# Mutating a nanobody against glycine cleavage system protein H

The target is glycine cleavage system protein H from an unclassified Chloroflexota bacterium.

Target sequence: MFKVKQGCWYSQAGMWVQLEDGLARAGVTDFAQQTSGDVAFVALPRPGSTIRQGASLGEIETVKVTFDVTSPVSGGVREVNPALEDSPELVNQDPYGAGWLVLVELSDWETDRANLLTAEQYLDVMRAQAEEEAKNR

Starting nanobody, numbered sequentially along the chain: QVQLVESGGGLVRTGGSLRLSCAASGSVSRLNLRKWYRQAPGLQREWIATILIGDLPTYASSVEGRFTGSRENEETVYLYLNNLEPEDTAVYYCEVHPGFFFKSYWGQGTQVTVSS

Predicted complex (target, then binder):
């Protein structure tokens, strides 16, 4: 079980988004990190880069897999979490806090928001994905 | 496990159109993201589109307005390439991203060649 703040949005690719005065902070959800294993390396874009919703934001390498981080928003990358070079396990330990990935200057939030989910909708997506995983076992 | 096959590439003239297809087999669902990339000789692979199940697709600026992604069913997505230019010449790849459960899967690619 996890808590989310009012106004937080979620992507179908396992990302959370929190608005911060025209900026958006994003990271991976607790569900996404739990099934991916212990994070060993995080590759993130350079500050100043432009990203589009749905594009690859970077990669996360875990002991189990390497998976693509799909951007939940469009805009300019203001900052990436500097702690993750030395402490990538923060993604596992505190995915909604110290384990954040990027801070983005939003370019088209209204379009981005239309493709994002509330926490309730995201739980429905997670249940569907978990059921699909069970069929593959 | 998932296997992907891209098809529909070919030789077309500048200004022409093609429809690429990405057919998946194995355990896929409507909630898995489908992405398109391309790679020209000597260049790095470039993301060009992501097709969300039930949502509008998103595009790289280099192809926006010319390329259109769509989904036929859980297994098959298309990428419509319009107003092709010689710079669009590349091998086009499809990727399925199963989210937080599994690694990404890729197809073998389909060649698109645009002549002047």
């Amino acid at each position: 079980m996890f808590k989310v703040k009012q106004g937080c949005w979620y992507s179908q690719a396992g990302m959370w988004v929190q608005l911060e005065d025209g900026l958006a902070r994003a990271g991976v959800t607790d569900f996404a990190q739990q099934t991916s294993g212990d994070v060993a390396f995080v590759a993130l874009p350079r500050p100043g880069s432009t990203i589009r919703q749905g594009a690859s934001l970077g990669e996360i390498e875990t002991v189990k897999v390497t998976f693509d981080v799909t951007s939940p928003v469009s805009g300019g990358v203001r900052e990436v979490n500097p702690a993750l070079e030395d402490s990538p396990e923060l993604v596992n330990q505190d995915p909604y806090g110290a384990g954040w990935l990027v801070l983005v200057e939003l370019s088209d939030w209204e379009t981005d928001r239309a493709n994002l989910l509330t926490a309730e909708q995201y739980l429905d997506v997670m249940r569907a994905q978990a059921e699909e995983e069970a069929k593959n076992r | 496990q998932v296997q992907l096959v891209e098809s529909g590439g070919g030789l077309v003239r500048t200004g022409g159109s093609l429809r690429l297809s990405c057919a998946a087999s194995g355990s896929v669902s409507r909630l898995n993201l489908r992405k398109w990339y391309r790679q020209a000789p000597g260049l790095q692979r470039e993301w060009i589109a992501t097709i969300l199940i039930g949502d509008l697709p998103t595009y790289a600026s280099s192809v926006e307005g010319r390329f259109t992604g769509s989904r036929e069913n859980e297994e098959t997505v298309y990428l419509y390439l319009n107003n092709l230019e010689p710079e669009d010449t590349a091998v086009y790849y499809c990727e399925v991203h199963p989210g937080f459960f599994f690694k990404s899967y890729w197809g073998q690619g389909t060649q698109v060649t645009v002549s002047s």

All structures and binding effects here are computed estimates that only experiments could confirm.

## Round 1. What does K35->N do in the nanobody's CDR1?

Prediction: The mutation is expected to impair binding. Neither version settles into a reliable pose, so contacts cannot explain why. The starting nanobody remains the parent sequence, the best design so far, on which each round builds.

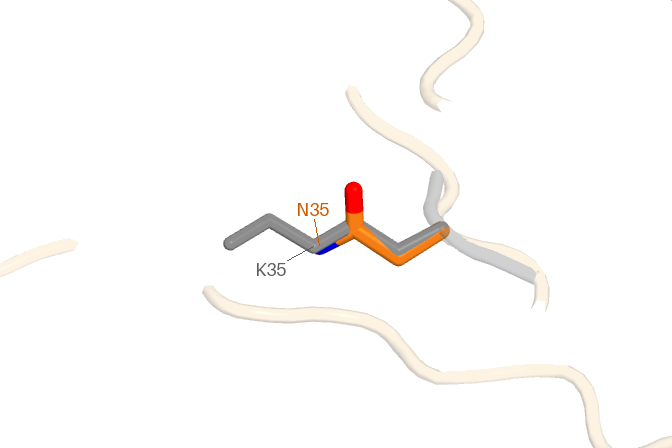
K35->N, with the old side chain (gray) overlaid on the new pose (orange) and no target residue (blue) near enough to draw. In every panel, a dashed line is a polar contact in that particular model; a bond that most other predictions lack is treated as absent in the text.

## Round 2. What about D55->Q in CDR2?

Prediction: Binding is predicted to improve greatly, and Q55 enters the parent sequence. A credible pose appears, with Q55 resting against target N115 and hydrogen-bonding to its backbone. Glutamine is longer than aspartate, uncharged and able to donate hydrogen bonds, which may suit this spot.

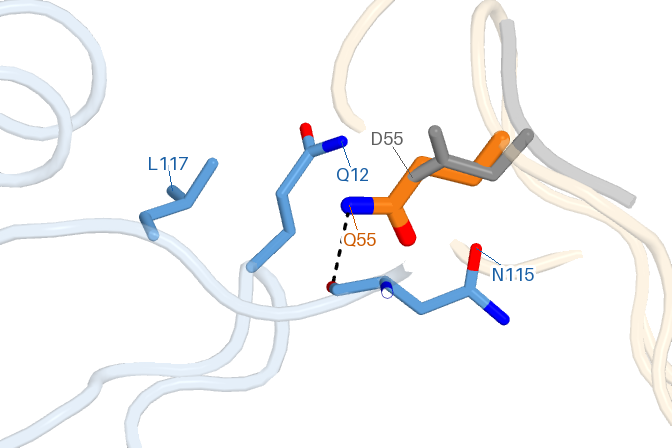
D55->Q beside target Q12, N115 and L117.

## Round 3. With Q55 in place, what does K35->N do?

Prediction: It is predicted to impair binding severely, so K35 stays. The lysine forms a salt bridge with target D68, and packs against and hydrogen-bonds to target T70. With asparagine the pose becomes uncertain, probably because it lacks both the charge and the reach.

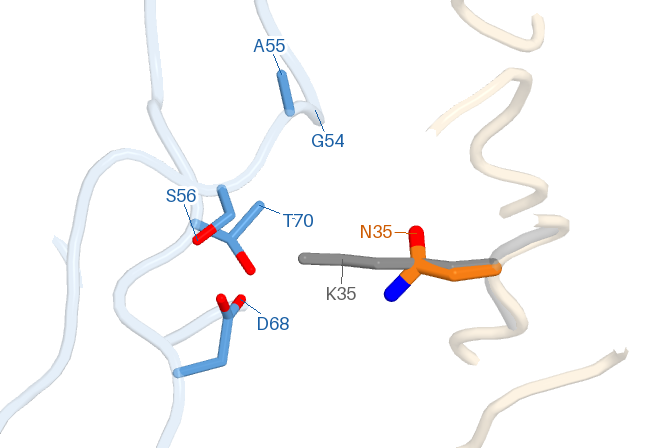
K35->N overlaid on the parent's pose, near target S56, D68 and T70.

## Round 4. How does L31->Y fare in CDR1?

Prediction: Modelled binding is essentially unchanged, and L31 is retained. Leucine lies against target V125, A128 and Q129, whereas tyrosine hydrogen-bonds to target E133 and N136 in a shifted pose. Nanobody R30 gains a salt bridge to target E132, while nanobody F100 leaves target A13. Gains and losses seem to cancel.

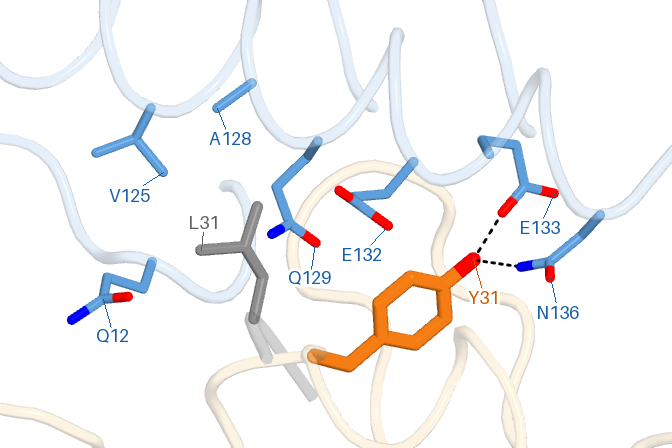
L31->Y with target V125, A128, Q129, E133 and N136.

## Round 5. What follows from F101->E in CDR3?

Prediction: The mutation is predicted to impair binding sharply and is dropped. Phenylalanine packs against target A32 and F67, while the glutamate variant has no dependable pose. Burying a negative charge against these nonpolar residues is probably costly.

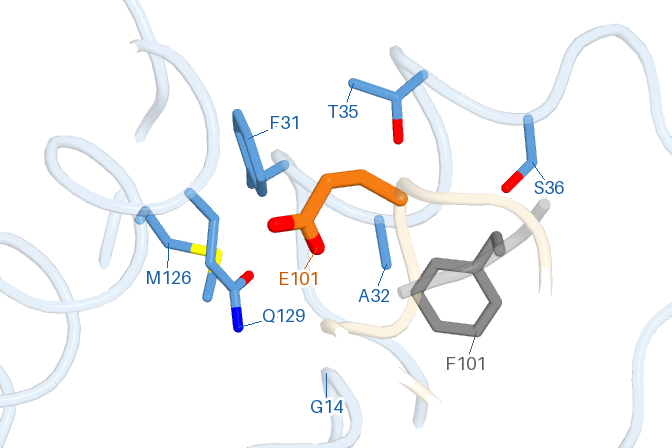
F101->E near target F31, A32, T35 and S36.

## Round 6. And L33->H in CDR1?

Prediction: Predicted binding is heavily impaired, so L33 stays. Leucine sits against target T70, and histidine leaves the pose unresolved. A flat, polar ring may be a poor substitute for an aliphatic contact.

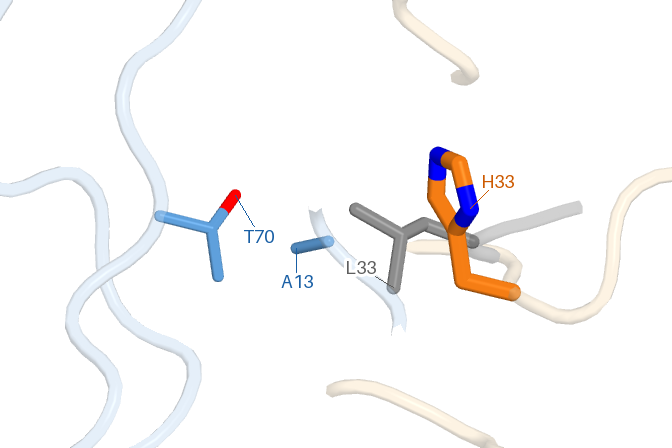
L33->H overlaid on the parent's pose, beside target A13 and T70.

## Round 7. What happens with T58->D in CDR2?

Prediction: This is expected to impair binding greatly, and T58 is kept. Threonine packs on target Q53 and hydrogen-bonds to its backbone. Aspartate yields no reliable pose, perhaps because it has neither threonine's hydrogen-bond donor nor its methyl group.

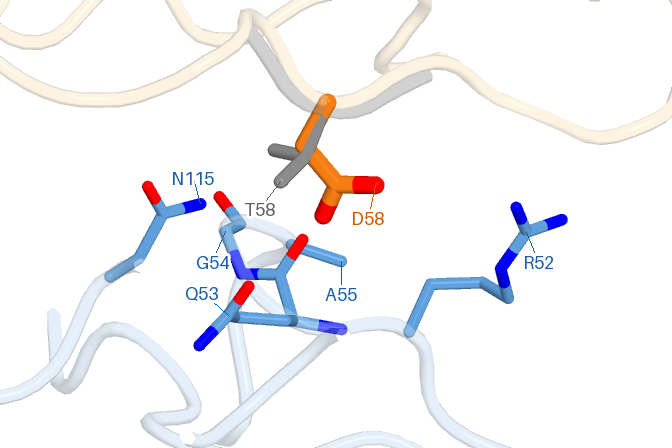
T58->D overlaid on the parent's pose, near target R52, Q53 and G54.

## Round 8. How does L31->I compare with the parent?

Prediction: It is predicted to impair binding markedly and is discarded. Leucine's fit against target V125, A128 and Q129 gives way to an uncertain pose. Since the larger tyrosine is tolerated, the trouble may be isoleucine's branching close to the backbone.

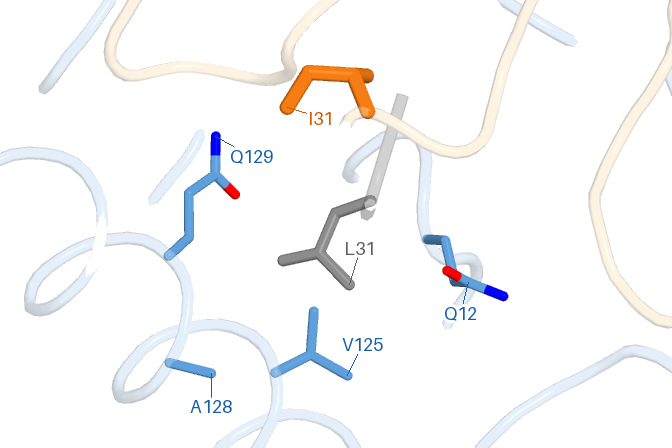
L31->I facing target V125, A128 and Q129.

## Round 9. What does H97->Q do in CDR3?

Prediction: The mutation is predicted to improve binding substantially, and Q97 joins the parent sequence. Histidine only grazes target D68, and glutamine only grazes D68 and F67, which explains little. Elsewhere, nanobody L52 and I53 engage target Q12 and nanobody F100 reaches target M126, while nanobody F102 leaves target E133. The flexible glutamine may let the loops seat better.

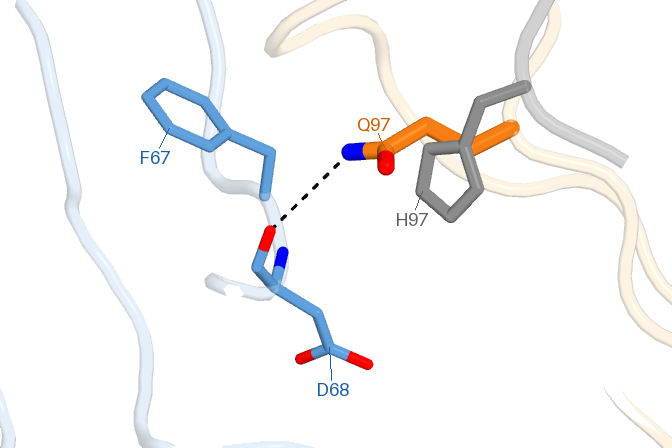
H97->Q beside target F67 and D68.

## Round 10. What if F100->G and F101->T come together in CDR3?

Prediction: Together they are expected to impair binding severely, and the pair is rejected. F100 packs on target Q12, A13, F31 and M126, whereas glycine makes backbone hydrogen bonds to target Q12 and Y122. Position 101 moves from target A32, S36 and F67 to F31 and T35 as the pose shifts. Lost nonpolar bulk is a plausible cause, but this round cannot separate the two mutations.

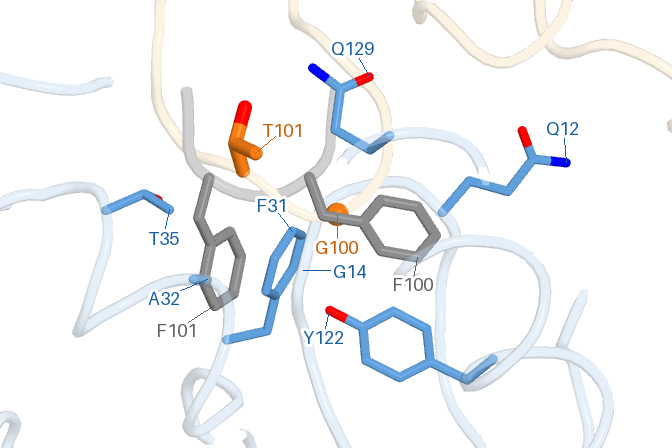
F100->G and F101->T near target Q12, F31, T35 and Y122, with the parent overlaid on the new pose.

## Round 11. What about I53->Y in CDR2 with K103->R in CDR3?

Prediction: The pair leaves predicted binding about the same and is not adopted. Position 53 keeps its hydrogen bond to target Q12, made through the nanobody's backbone. Arginine packs on target V65, which lysine only brushes, but nanobody L52 loses its contact with Q12.

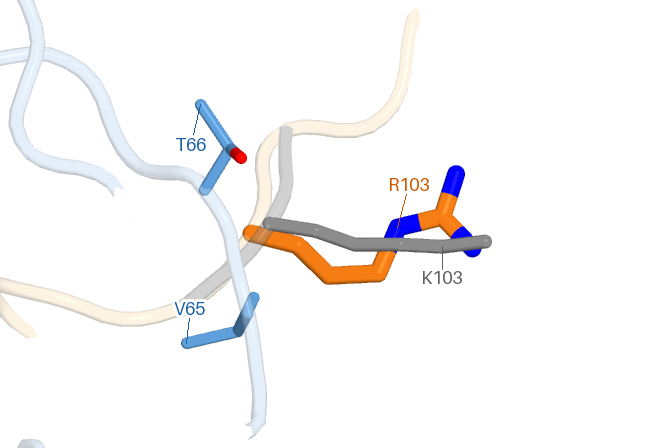
K103->R beside target V65 and T66.

## Round 12. How does L52->F fare in CDR2?

Prediction: No real change in binding is expected, so L52 remains. Both side chains lie against target Q12, and the ring apparently adds nothing useful.

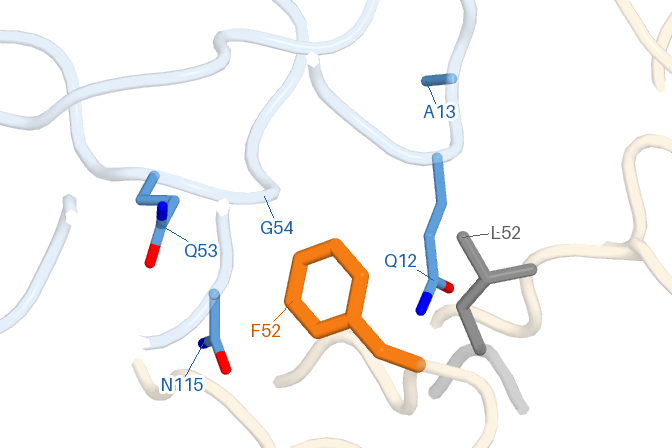
L52->F near target Q12, A13 and N115.

## Round 13. What does F100->G do alone?

Prediction: It is predicted to impair binding greatly, and F100 stays. The ring's packing on target Q12, A13, F31 and M126 shrinks to glancing contact with F31 and T35, and the pose shifts. Glycine probably leaves this largely nonpolar patch unfilled, which could by itself account for round 10.

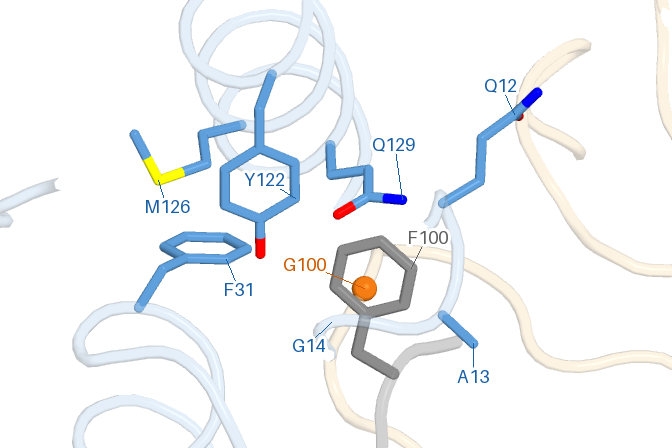
F100->G with target Q12, A13, F31 and M126.

## Round 14. And I53->L?

Prediction: Computed binding hardly moves, and I53 is retained. The backbone hydrogen bond to target Q12 fades to slight contact, and nanobody L33 trades target T70 for A13. Nanobody F100 picks up target G14, which may compensate.

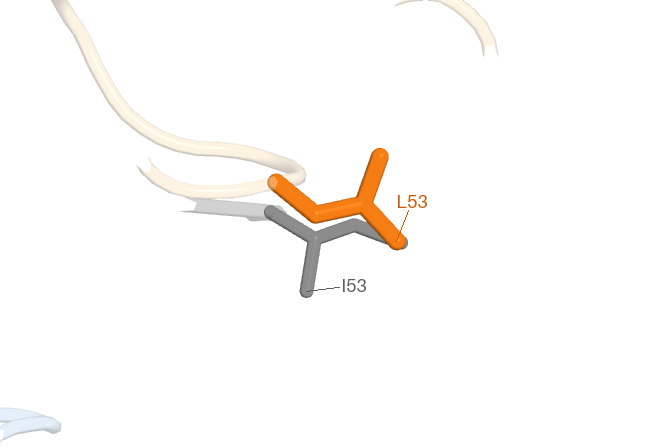
I53->L, with no target residue close enough to draw.

## Round 15. What comes of L56->Y in CDR2?

Prediction: The mutation is predicted to leave binding much as it is, so L56 stays. Both residues hydrogen-bond to target N115 through their backbone. Tyrosine adds packing on target A114, but losses elsewhere, including nanobody F100's contact with target M126, may offset it.

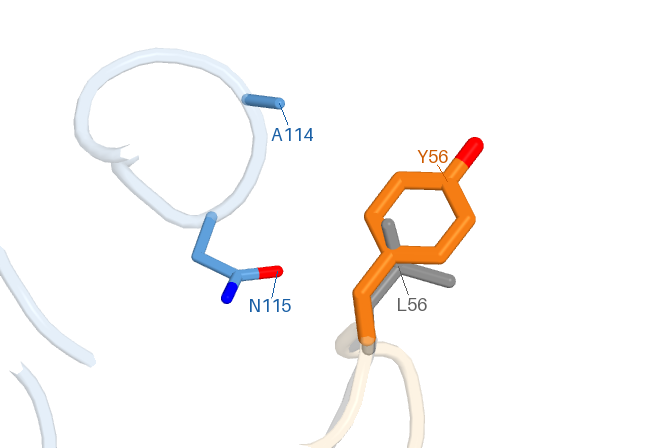
L56->Y beside target A114 and N115.

## Round 16. How does L33->E fare?

Prediction: Binding is expected to be strongly impaired, and the parent sequence stands. Leucine packs on target T70, while glutamate only skims A13 and T70. Taken with histidine's result, this suggests a preference for a nonpolar side chain.

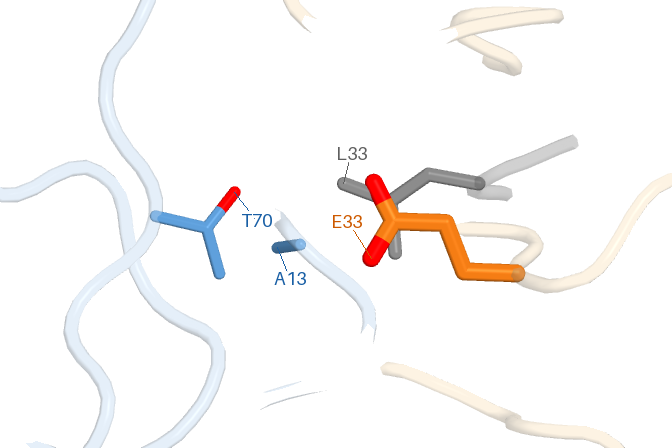
L33->E between target A13 and T70.

## Round 17. What if I53->Y is paired with F101->T?

Prediction: The pair is predicted to improve binding, and both enter the parent sequence. Y53 preserves the backbone hydrogen bond to target Q12. T101 keeps phenylalanine's contacts with target A32, S36 and F67 and adds a hydrogen bond to target T35, while nanobody F100 leaves target Q12 and gains G14 and A32. Threonine's methyl and hydroxyl may suit this mixed surface, but neither mutation is tested alone, so the credit belongs to the pair.

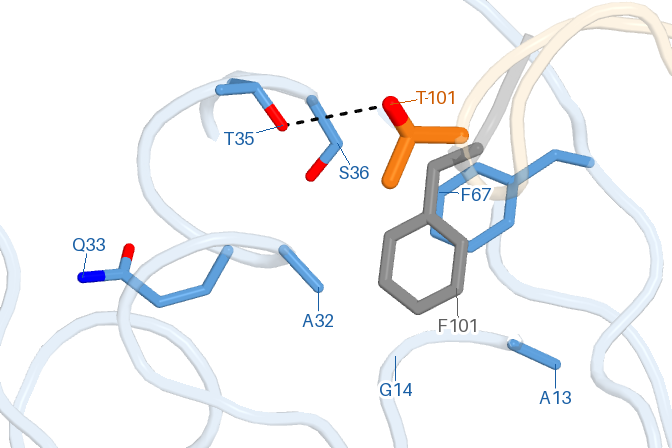
F101->T with target A32, T35, S36 and F67.

## Round 18. What does F102->L do in CDR3?

Prediction: It is predicted to impair binding considerably, and F102 is kept. Phenylalanine only brushes target V65 and F67, whereas leucine packs on target V28, A32 and F67. However, nanobody T101 loses target A32, Q55 loses target Q12, and Q97 loses its hydrogen bond to the backbone of target D68. Leucine may gain its contacts by displacing its neighbors.

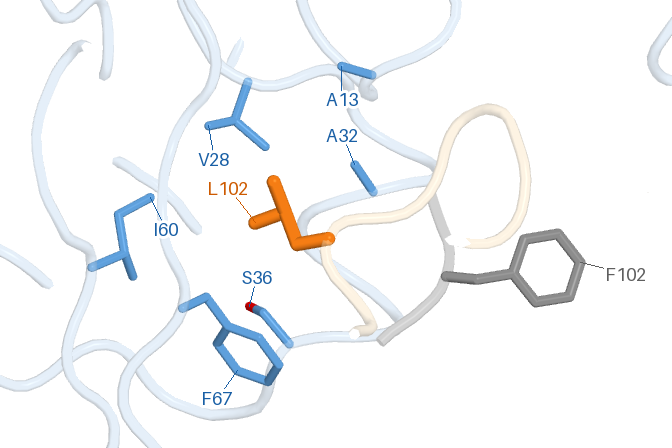
F102->L near target V28, A32 and F67, with the parent overlaid on the new pose.

## The best design

The best design carries I53->Y, D55->Q, H97->Q and F101->T. It has a confidently modelled interface and is predicted to bind far better than the starting nanobody.

Its sequence: QVQLVESGGGLVRTGGSLRLSCAASGSVSRLNLRKWYRQAPGLQREWIATILYGQLPTYASSVEGRFTGSRENEETVYLYLNNLEPEDTAVYYCEVQPGFTFKSYWGQGTQVTVSS

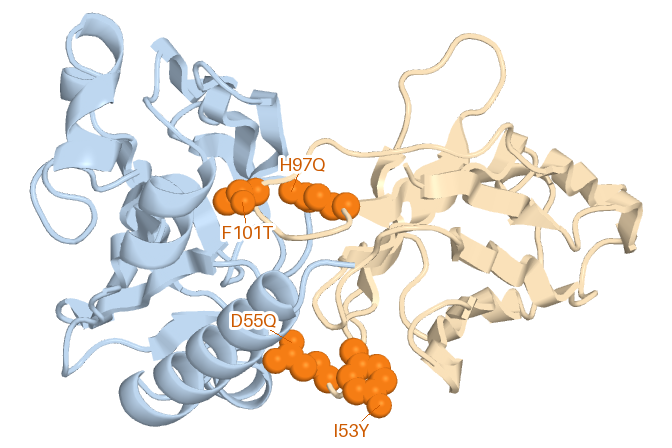
The final complex, with the target pale blue, the nanobody pale orange and the mutated side chains as orange spheres.

## What does this target want from a binder?

The predictions favor a large hydrophobic side chain at nanobody position 100, against target A13, G14, F31 and A32. Beside it, uncharged T101, tested here with Y53, packs and hydrogen-bonds along the target's helix. They also favor a long, positive K35 for target D68 and T70, and neutral hydrogen-bonding side chains facing the target's backbone: Q55 at N115, T58 at Q53 and Q97 at D68. Nanobody W47 and E64 also contact target R52, though neither is varied.

Leucine at nanobody positions 31 and 33 and phenylalanine at 102 are worth keeping, while 52, 53 and 56 tolerate the hydrophobic or aromatic replacements tried. The predictions argue against acidic residues at 33, 55, 58 and 101, histidine at 33 and 97, asparagine at 35, isoleucine at 31, glycine at 100 and leucine at 102.